# Editing a nanobody against a Nostoc enzyme

The target is 2-C-methyl-D-erythritol 2,4-cyclodiphosphate synthase from Nostoc sp.

Target sequence: MTMSIRIGNGYDIHRLVSDRALILGGVHIPHELGLLGHSDADVLTHAIMDAMLGALSLGDIGHYFPPTDPQWAGADSLVLLSQVNELIRTQGWRIGNIDSVVVAERPKLKPHIKTMRDKLADILQLEPNQIGVKATTNEKLGPVGREEGICAYAVVLLVSSDEIS

Starting nanobody: QVQLVESGGGLVQPGGSLRLSCAASGFGFRDYFLIWVRQAPGKGPEWIAYITKSGVIFRDDSTKGRFTISRDNAKNTLYLQMTSLKPEDTALYYCARFILLPRLKLYRGPGTQVTVSS

Modelled complex:
Amino acid sequence: MTMSIRIGNGYDIHRLVSDRALILGGVHIPHELGLLGHSDADVLTHAIMDAMLGALSLGDIGHYFPPTDPQWAGADSLVLLSQVNELIRTQGWRIGNIDSVVVAERPKLKPHIKTMRDKLADILQLEPNQIGVKATTNEKLGPVGREEGICAYAVVLLVSSDEIS
Amino acid sequence: QVQLVESGGGLVQPGGSLRLSCAASGFGFRDYFLIWVRQAPGKGPEWIAYITKSGVIFRDDSTKGRFTISRDNAKNTLYLQMTSLKPEDTALYYCARFILLPRLKLYRGPGTQVTVSS
């Protein structure tokens, strides 16, 4: 029996700025600041993409969606996530489960967690219980604690599709 | 050769309707995620409507309820039905698909101009 599982992890951080929408897990969250980036700067979705790519040693989202490439300007990160999911499927792998954490001082994210999880599950063609989304503060420490940015961390378990056929 | 060719644009009065088409050839149309993007002069691109190979549709908030994306796999054609058009909708509209390997990128058509003016 060959190994049929892999793990990957991803981390992303974006600066909070005025005049940008705050998008996390595909959800527009009411707040006076949003995240700066070439795409919609959805830091949670970006961390998940990095975890998926990392599990197969395929690099990170910067390799596939360089911030200097104008074709990705304004991109919807859930659309990008769906394409990363197609990529791992062409490699013979599928998602077993995902766990993640968003680190933010403000706004409070708890009212939005279910919607984030449901949107991520829908675009990835997963059941919601295959995707954990958690939120915490940085205890007012460091750049995230000073509300200069929001970060996210994700871990992905991939399983080989060959074990199914 | 892979091709995406948009049509159906033009000049229309505010409140009017247009149906844009994107004729595709040279690839397995039904197997690809497809998007509509618009770009007004001097503005960045805006991803407005998506359709997955399974038919799931996402739309941005600025066109919510006014635009509908659809596909006809038998005709290899992607559509954007636009209603209640506003001057703010004036832009070049183009369709795109993803190419996954060796590097992930968009392949787009040349676009069709929509101008909403009284």
């Amino acid at each position: 029996m060959t190994m049929s599982i892999r793990i990957g992890n991803g981390y992303d951080i974006h600066r909070l700025v005025s005049d940008r929408a705050l998008i996390l897990g595909g959800v527009h969250i009411p707040h006076e600041l949003g995240l700066l980036g070439h795409s919609d700067a959805d830091v949670l979705t970006h961390a998940i993409m990095d975890a998926m790519l990392g599990a197969l040693s395929l690099g990170d989202i910067g390799h596939y969606f360089p911030p200097t490439d104008p074709q990705w300007a304004g991109a919807d990160s859930l659309v990008l996530l769906s394409q990363v999911n197609e990529l791992i499927r062409t490699q013979g792998w599928r998602i077993g489960n995902i766990d993640s954490v968003v680190v933010a001082e403000r706004p409070k994210l708890k009212p939005h967690i279910k919607t984030m999880r449901d949107k991520l599950a829908d675009i990835l063609q997963l059941e919601p219980n295959q995707i954990g989304v958690k939120a915490t503060t940085n205890e007012k420490l460091g750049p995230v604690g000073r509300e200069e940015g929001i970060c996210a961390y994700a871990v992905v378990l991939l399983v080989s599709s060959d074990e199914i056929s | 050769q892979v091709q995406l060719v948009e049509s159906g644009g033009g000049l229309v009065q505010p409140g009017g309707s247009l149906r844009l088409s994107c004729a595709a050839s040279g690839f397995g149309f039904r197997d690809y995620f497809l998007i509509w993007v618009r770009q007004a002069p001097g503005k960045g691109p805006e991803w407005i409507a998506y359709i997955t190979k399974s038919g799931v549709i996402f739309r941005d908030d600025s066109t919510k309820g006014r635009f509908t994306i659809s596909r006809d796999n038998a005709k290899n054609t992607l559509y954007l039905q636009m209603t209640s058009l506003k001057p703010e909708d004036t832009a070049l509209y183009y369709c795109a698909r993803f190419i996954l390997l060796p590097r992930l990128k968009l392949y787009r058509g040349p676009g069709t101009q929509v101008t909403v003016s009284s």

Every structure and binding effect described here is a computer prediction rather than a measurement.

1. Q: What does L100M do in the binder's CDR3 loop? A: It probably ranks worse, so the starting design remains the parent sequence. Binder L100 rests against Q83 and E86 on a target helix. Methionine is also hydrophobic, but unbranched and more flexible. The mutant cannot be placed reliably on the target, so the cause is uncertain.

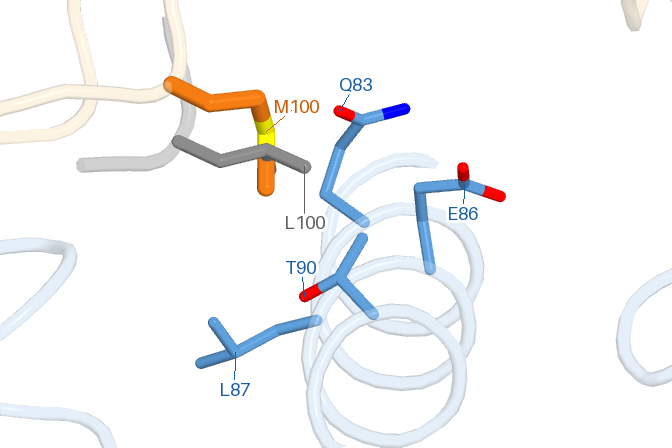
L100M beside target Q83, E86, L87 and T90, with the old side chain gray, the new one orange and target residues blue. Only one of the repeated predictions is pictured each time, with dashes for its possible hydrogen bonds; the text counts only contacts that most of the models share.

2. Q: How does Y50H fare in CDR2? A: It is predicted to bind worse, and tyrosine stays. Binder Y50 hydrogen-bonds to target D76 and lies against D76 and V79. Histidine yields no dependable binding arrangement. Its smaller, more polar ring may be unable to cover the same surface.

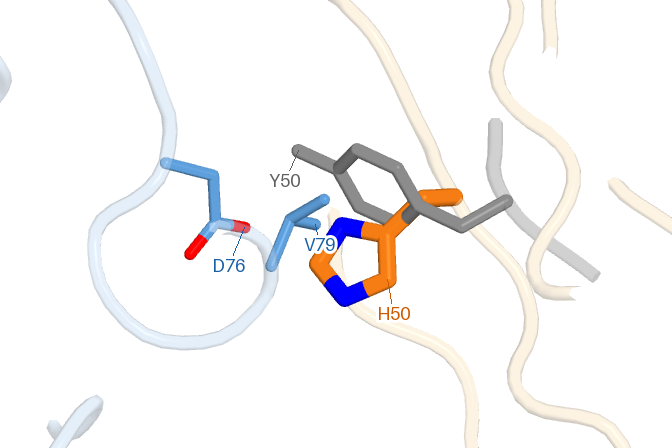
Y50H with target D76 and V79.

3. Q: What happens with F98L in CDR3? A: The mutant ranks worse and is dropped. Binder F98 sits among target W72, V79, L80 and Q83, a largely hydrophobic patch. With leucine the docking becomes uncertain, which suggests that the patch favors a broad aromatic ring over a smaller aliphatic group.

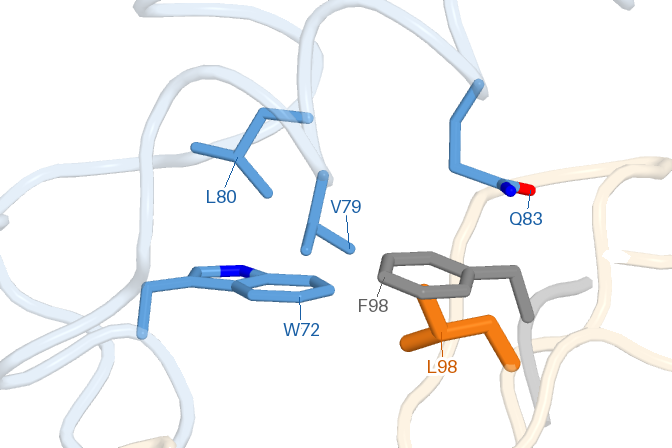
F98L among target W72, V79, L80 and Q83.

4. Q: What does adding a hydroxyl through F33Y do in CDR1? A: It is expected to help, and this mutant becomes the parent sequence. Binder F33 touches target V79, S82 and Q83, whereas Y33 leans on target E86 and hydrogen-bonds to it, a natural pairing for a hydroxyl. Binder F58 also gains contact with target D122, while Y50 stops packing against target D76 and F98 against target L80. The benefit may therefore involve a wider adjustment of the interface.

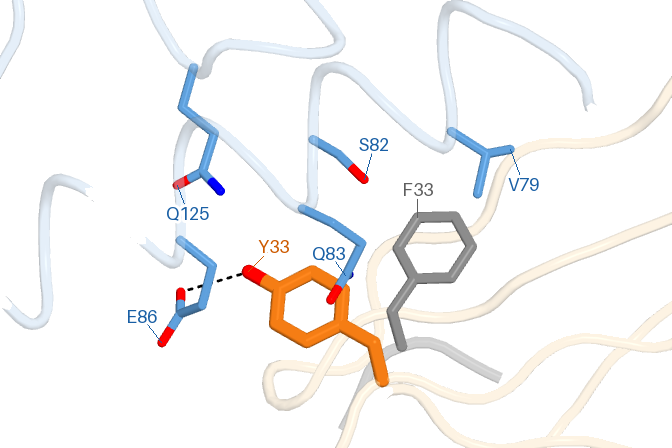
F33Y with target V79, S82, Q83, E86 and Q125.

5. Q: How does F98L behave with Y33 in place? A: It ranks far worse, so F98 is retained. In this parent sequence the binder's ring meets target W72, V79 and Q83. Leucine again leaves the complex without a convincing pose, suggesting that the ring matters even without its contact to target L80.

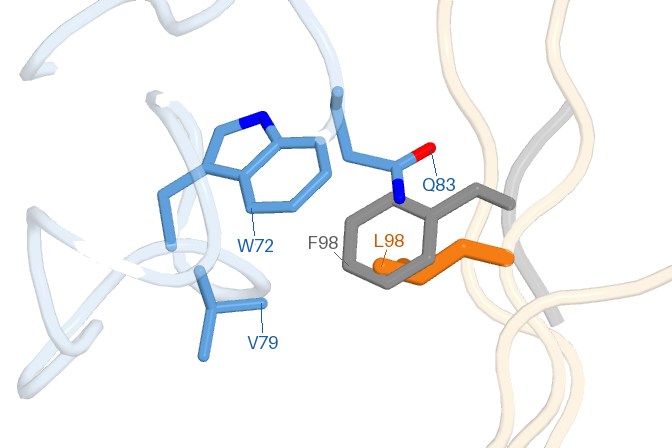
F98L beside target W72, V79 and Q83.

6. Q: What about F58K, which puts a positive charge in CDR2? A: It is predicted to bind slightly worse and is not kept. Binder F58 lies against target D122 and I123, while K58 instead forms a salt bridge with target D76. Meanwhile, binder Y33 loses its hold on target E86, and binder K53 comes close to the like-charged target R89. These costs may outweigh the new charge pair.

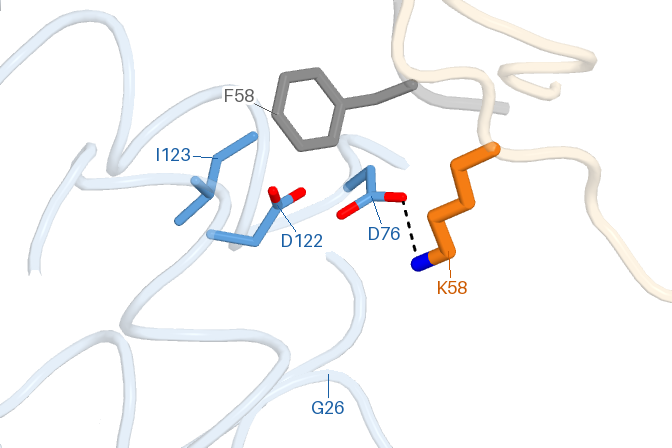
F58K with target G26, D76, D122 and I123.

7. Q: How does Y33H compare in CDR1? A: This edit is expected to hurt, and Y33 stays. The binder's tyrosine packs against and hydrogen-bonds to target E86, but the shorter histidine only grazes target Q83 and E86. New contacts elsewhere, including a salt bridge from binder R103 to target D69, apparently do not compensate.

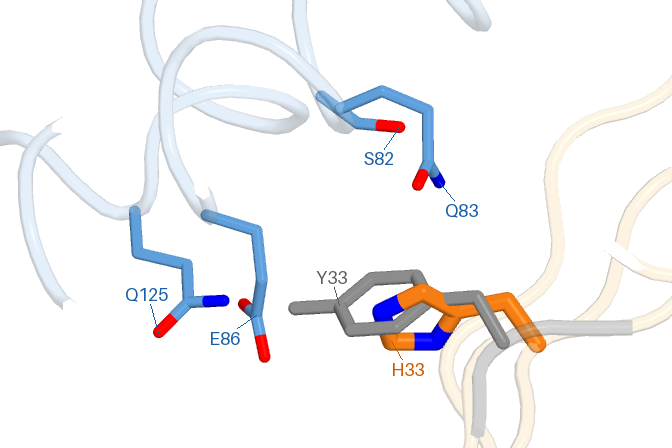
Y33H near target S82, Q83, E86 and Q125.

8. Q: What is the effect of L106I in CDR3? A: The ranking is about the same, and the parent sequence stands. Both binder side chains touch target Q71 and W72, and both residues hydrogen-bond to Q71 through the backbone. Moving a side-chain branch need not disturb such a bond, which may explain the tolerance.

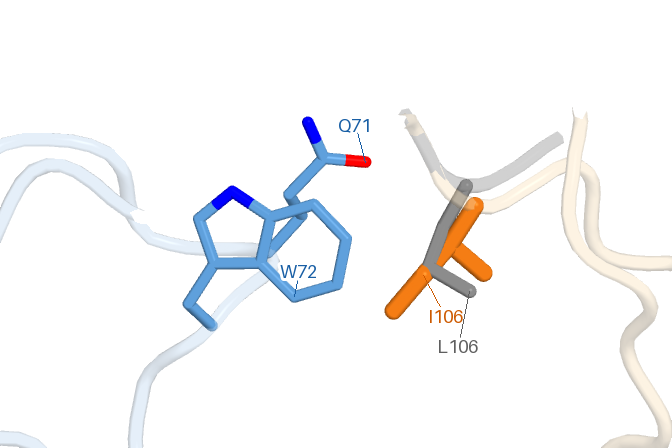
L106I against target Q71 and W72.

9. Q: And L106M at the same position? A: Predicted binding is essentially unchanged, so leucine remains. Binder M106 keeps the backbone hydrogen bond and packing with target Q71 but gives up target W72. That particular contact with the tryptophan appears dispensable.

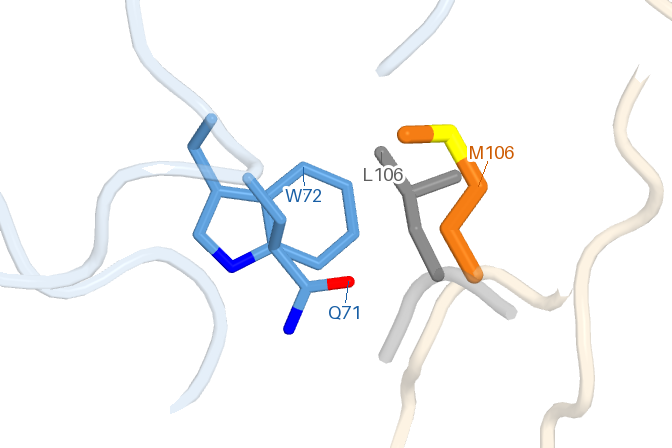
L106M against target Q71 and W72.

10. Q: What does Y50V do in CDR2? A: It is predicted to bind far worse and is discarded. Binder Y50 now spans target V79, S82 and I123. Valine gives no trustworthy pose, plausibly because it is too short to bridge those residues. Together with the histidine result, this points to a need for a large ring.

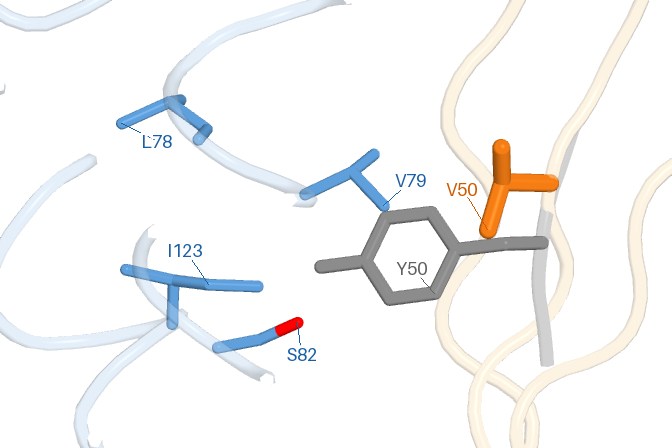
Y50V with target L78, V79, S82 and I123.

11. Q: What follows when Y33L makes this CDR1 side chain aliphatic? A: The mutant ranks about level with the parent sequence, which keeps Y33. Leucine trades the hydrogen bond and packing at target E86 for hydrophobic contact with target V79, and binder Y50 regains its hydrogen bond to target D76. The bond to E86 thus seems to be only one way of seating this region.

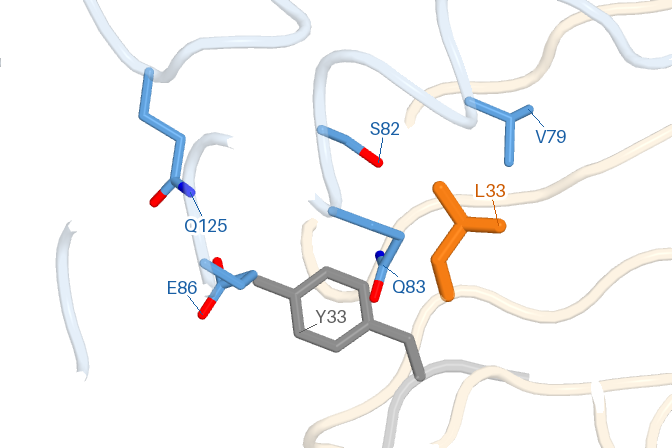
Y33L with target V79, S82, Q83, E86 and Q125.

12. Q: How does R103M, removing a CDR3 charge, turn out? A: It is expected to make little difference and is not adopted. Binder R103 only brushes target H63, Y64 and P66, while methionine settles against H63. Elsewhere, binder F58 exchanges target D122 and I123 for D76. The arginine's charge seems to contribute little here.

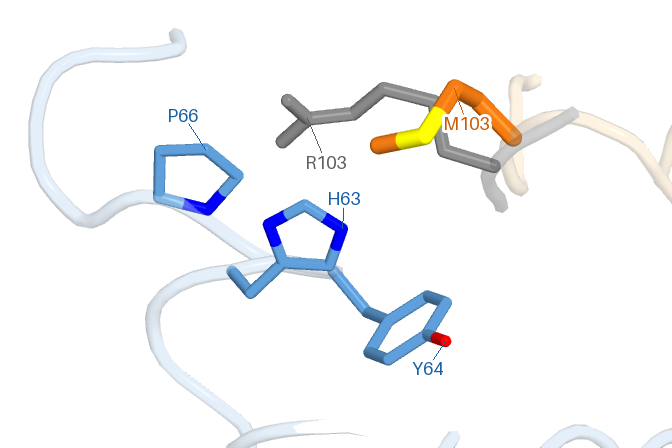
R103M near target H63, Y64 and P66.

13. Q: What about K105L, two positions along CDR3? A: It ranks far worse, so lysine stays. Binder K105 makes only glancing contact with target Q71 and W72, yet the mutant has no reliable placement. The contacts do not explain so large an effect.

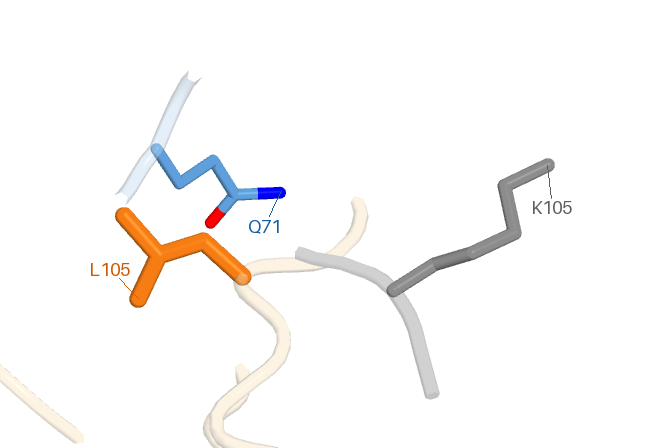
K105L near target Q71, with the old binder superimposed on the new pose.

14. Q: What does V56R do in CDR2? A: It is predicted to bind better and joins F33Y in the parent sequence. Binder V56 has no consistent contact with the target. Arginine forms a salt bridge with target D122, hydrogen-bonds to that residue's backbone and rests against target Q125. Its length and positive charge likely let it use an acidic site beyond valine's reach.

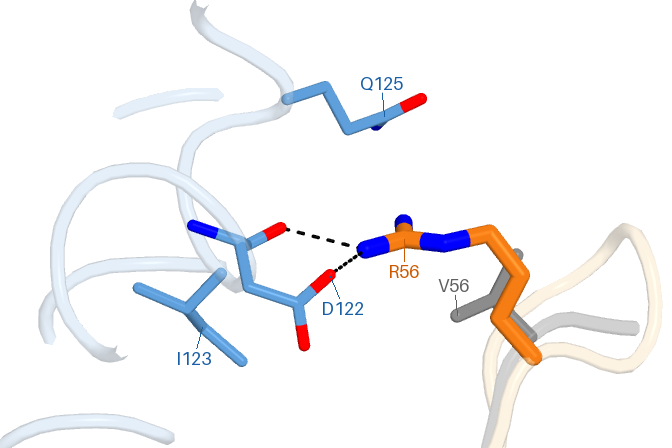
V56R with target D122, I123 and Q125.

15. Q: How does a different ring fare in CDR3, with F98H? A: The edit is expected to hurt badly and is rejected. Binder F98 still nestles against target W72, V79 and Q83, whereas the histidine mutant cannot be docked with confidence. Aromatic character alone seems insufficient, as the site appears to favor a ring that is both large and nonpolar.

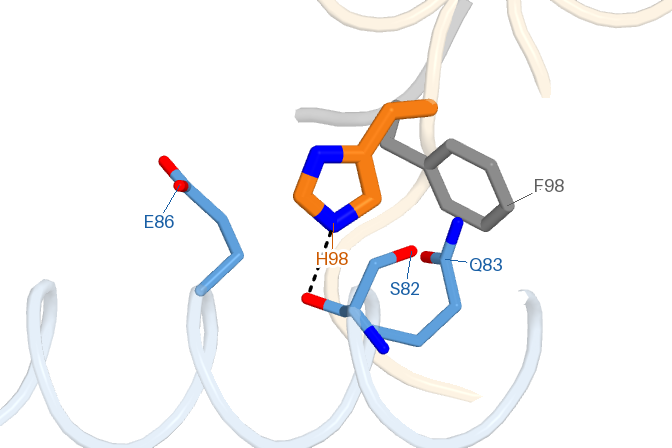
F98H near target S82, Q83 and E86, with the old binder overlaid on the new pose.

16. Q: What is the result of R56H in CDR2? A: This mutant ranks far worse, and R56 stays. Histidine still touches and hydrogen-bonds to target D122, but the salt bridge and the contact with target Q125 disappear. Binder L106 also loses its packing against target Q71. A short, mostly neutral side chain apparently cannot replace arginine's reach and charge.

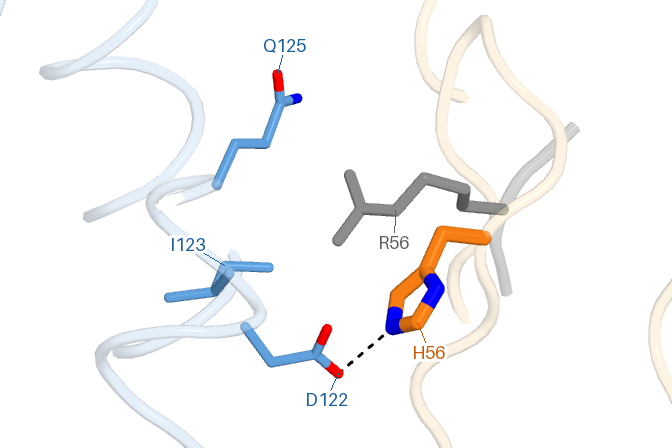
R56H with target D122, I123 and Q125.

17. Q: How does Y50L fare in CDR2? A: Predicted binding is far worse, so the parent sequence is unchanged. Binder Y50 now hydrogen-bonds to target S82 and Q83 as well as covering V79, S82 and I123. Leucine has neither a ring nor a hydroxyl, and its complex is poorly defined. Tyrosine's combination of breadth and a polar tip probably suits this mixed surface.

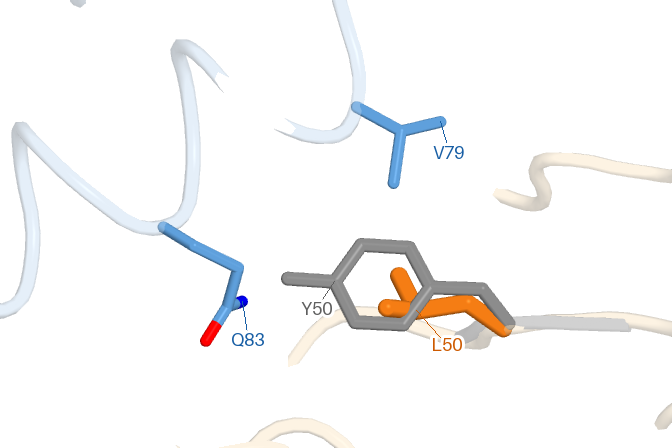
Y50L near target V79 and Q83, with the old binder superimposed on the new pose.

18. Q: What does F98L do with both Y33 and R56 present? A: It ranks worse, and phenylalanine is kept. This time the mutant can be placed, with binder L98 touching target W72 and Q83 but missing V79. Binder Y33 also loses its hydrogen bond to target E86, as does Y50 to target S82. Underfilling this patch may shift the neighboring contacts.

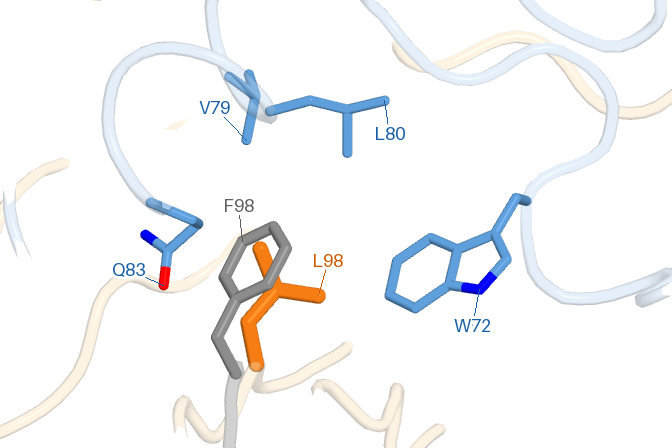
F98L among target W72, V79, L80 and Q83.

19. Q: What happens when L101G removes a CDR3 side chain? A: It ranks better and is carried forward. Leucine and glycine alike make only marginal contact with target L87, though binder Y33 gains packing against target Q83. Glycine may let the loop settle more comfortably, but the local contacts do not account for the improvement.

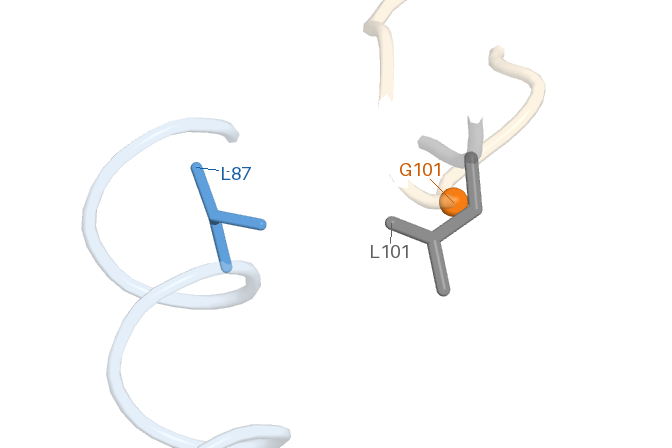
L101G beside target L87.

The best design overall is F33Y/V56R/L101G. It ranks far better than the starting nanobody, and its interface is predicted with moderate confidence.

Final sequence: QVQLVESGGGLVQPGGSLRLSCAASGFGFRDYYLIWVRQAPGKGPEWIAYITKSGRIFRDDSTKGRFTISRDNAKNTLYLQMTSLKPEDTALYYCARFILGPRLKLYRGPGTQVTVSS

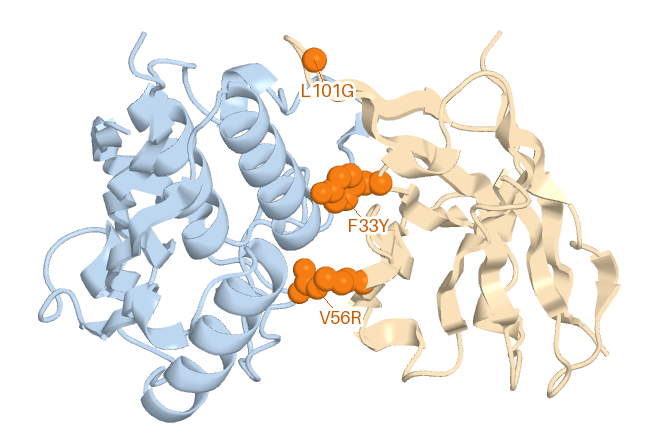
The final complex, with the target pale blue, the binder pale orange and the F33Y/V56R/L101G positions as orange spheres.

What does this target want from a binder? The predictions favor large aromatic side chains over the surface around target W72, V79 and Q83. Binder F98 supplies a nonpolar ring, while Y50 supplies a ring whose hydroxyl can bond to target S82 and Q83. Binder framework residue W47 covers the adjoining surface and L104 meets target Y64 and F65, although no mutant tests either position.

Around that core, the models favor a long, positively charged side chain at binder position 56 to meet target D122. At position 33, tyrosine bonded to target E86 and leucine against target V79 rank about equally, while phenylalanine and histidine rank below tyrosine. Glycine is preferred to leucine at 101. Binder position 106 accepts leucine, isoleucine or methionine, each keeping the backbone bond to target Q71, and 103 tolerates methionine.

The predictions argue against smaller side chains at binder positions 50 and 98, and against histidine at 33, 50, 56 or 98. They lean more mildly toward keeping F58 and, with some doubt, L100. They also strongly disfavor K105L, a reminder that a residue with little visible contact is not necessarily free to change.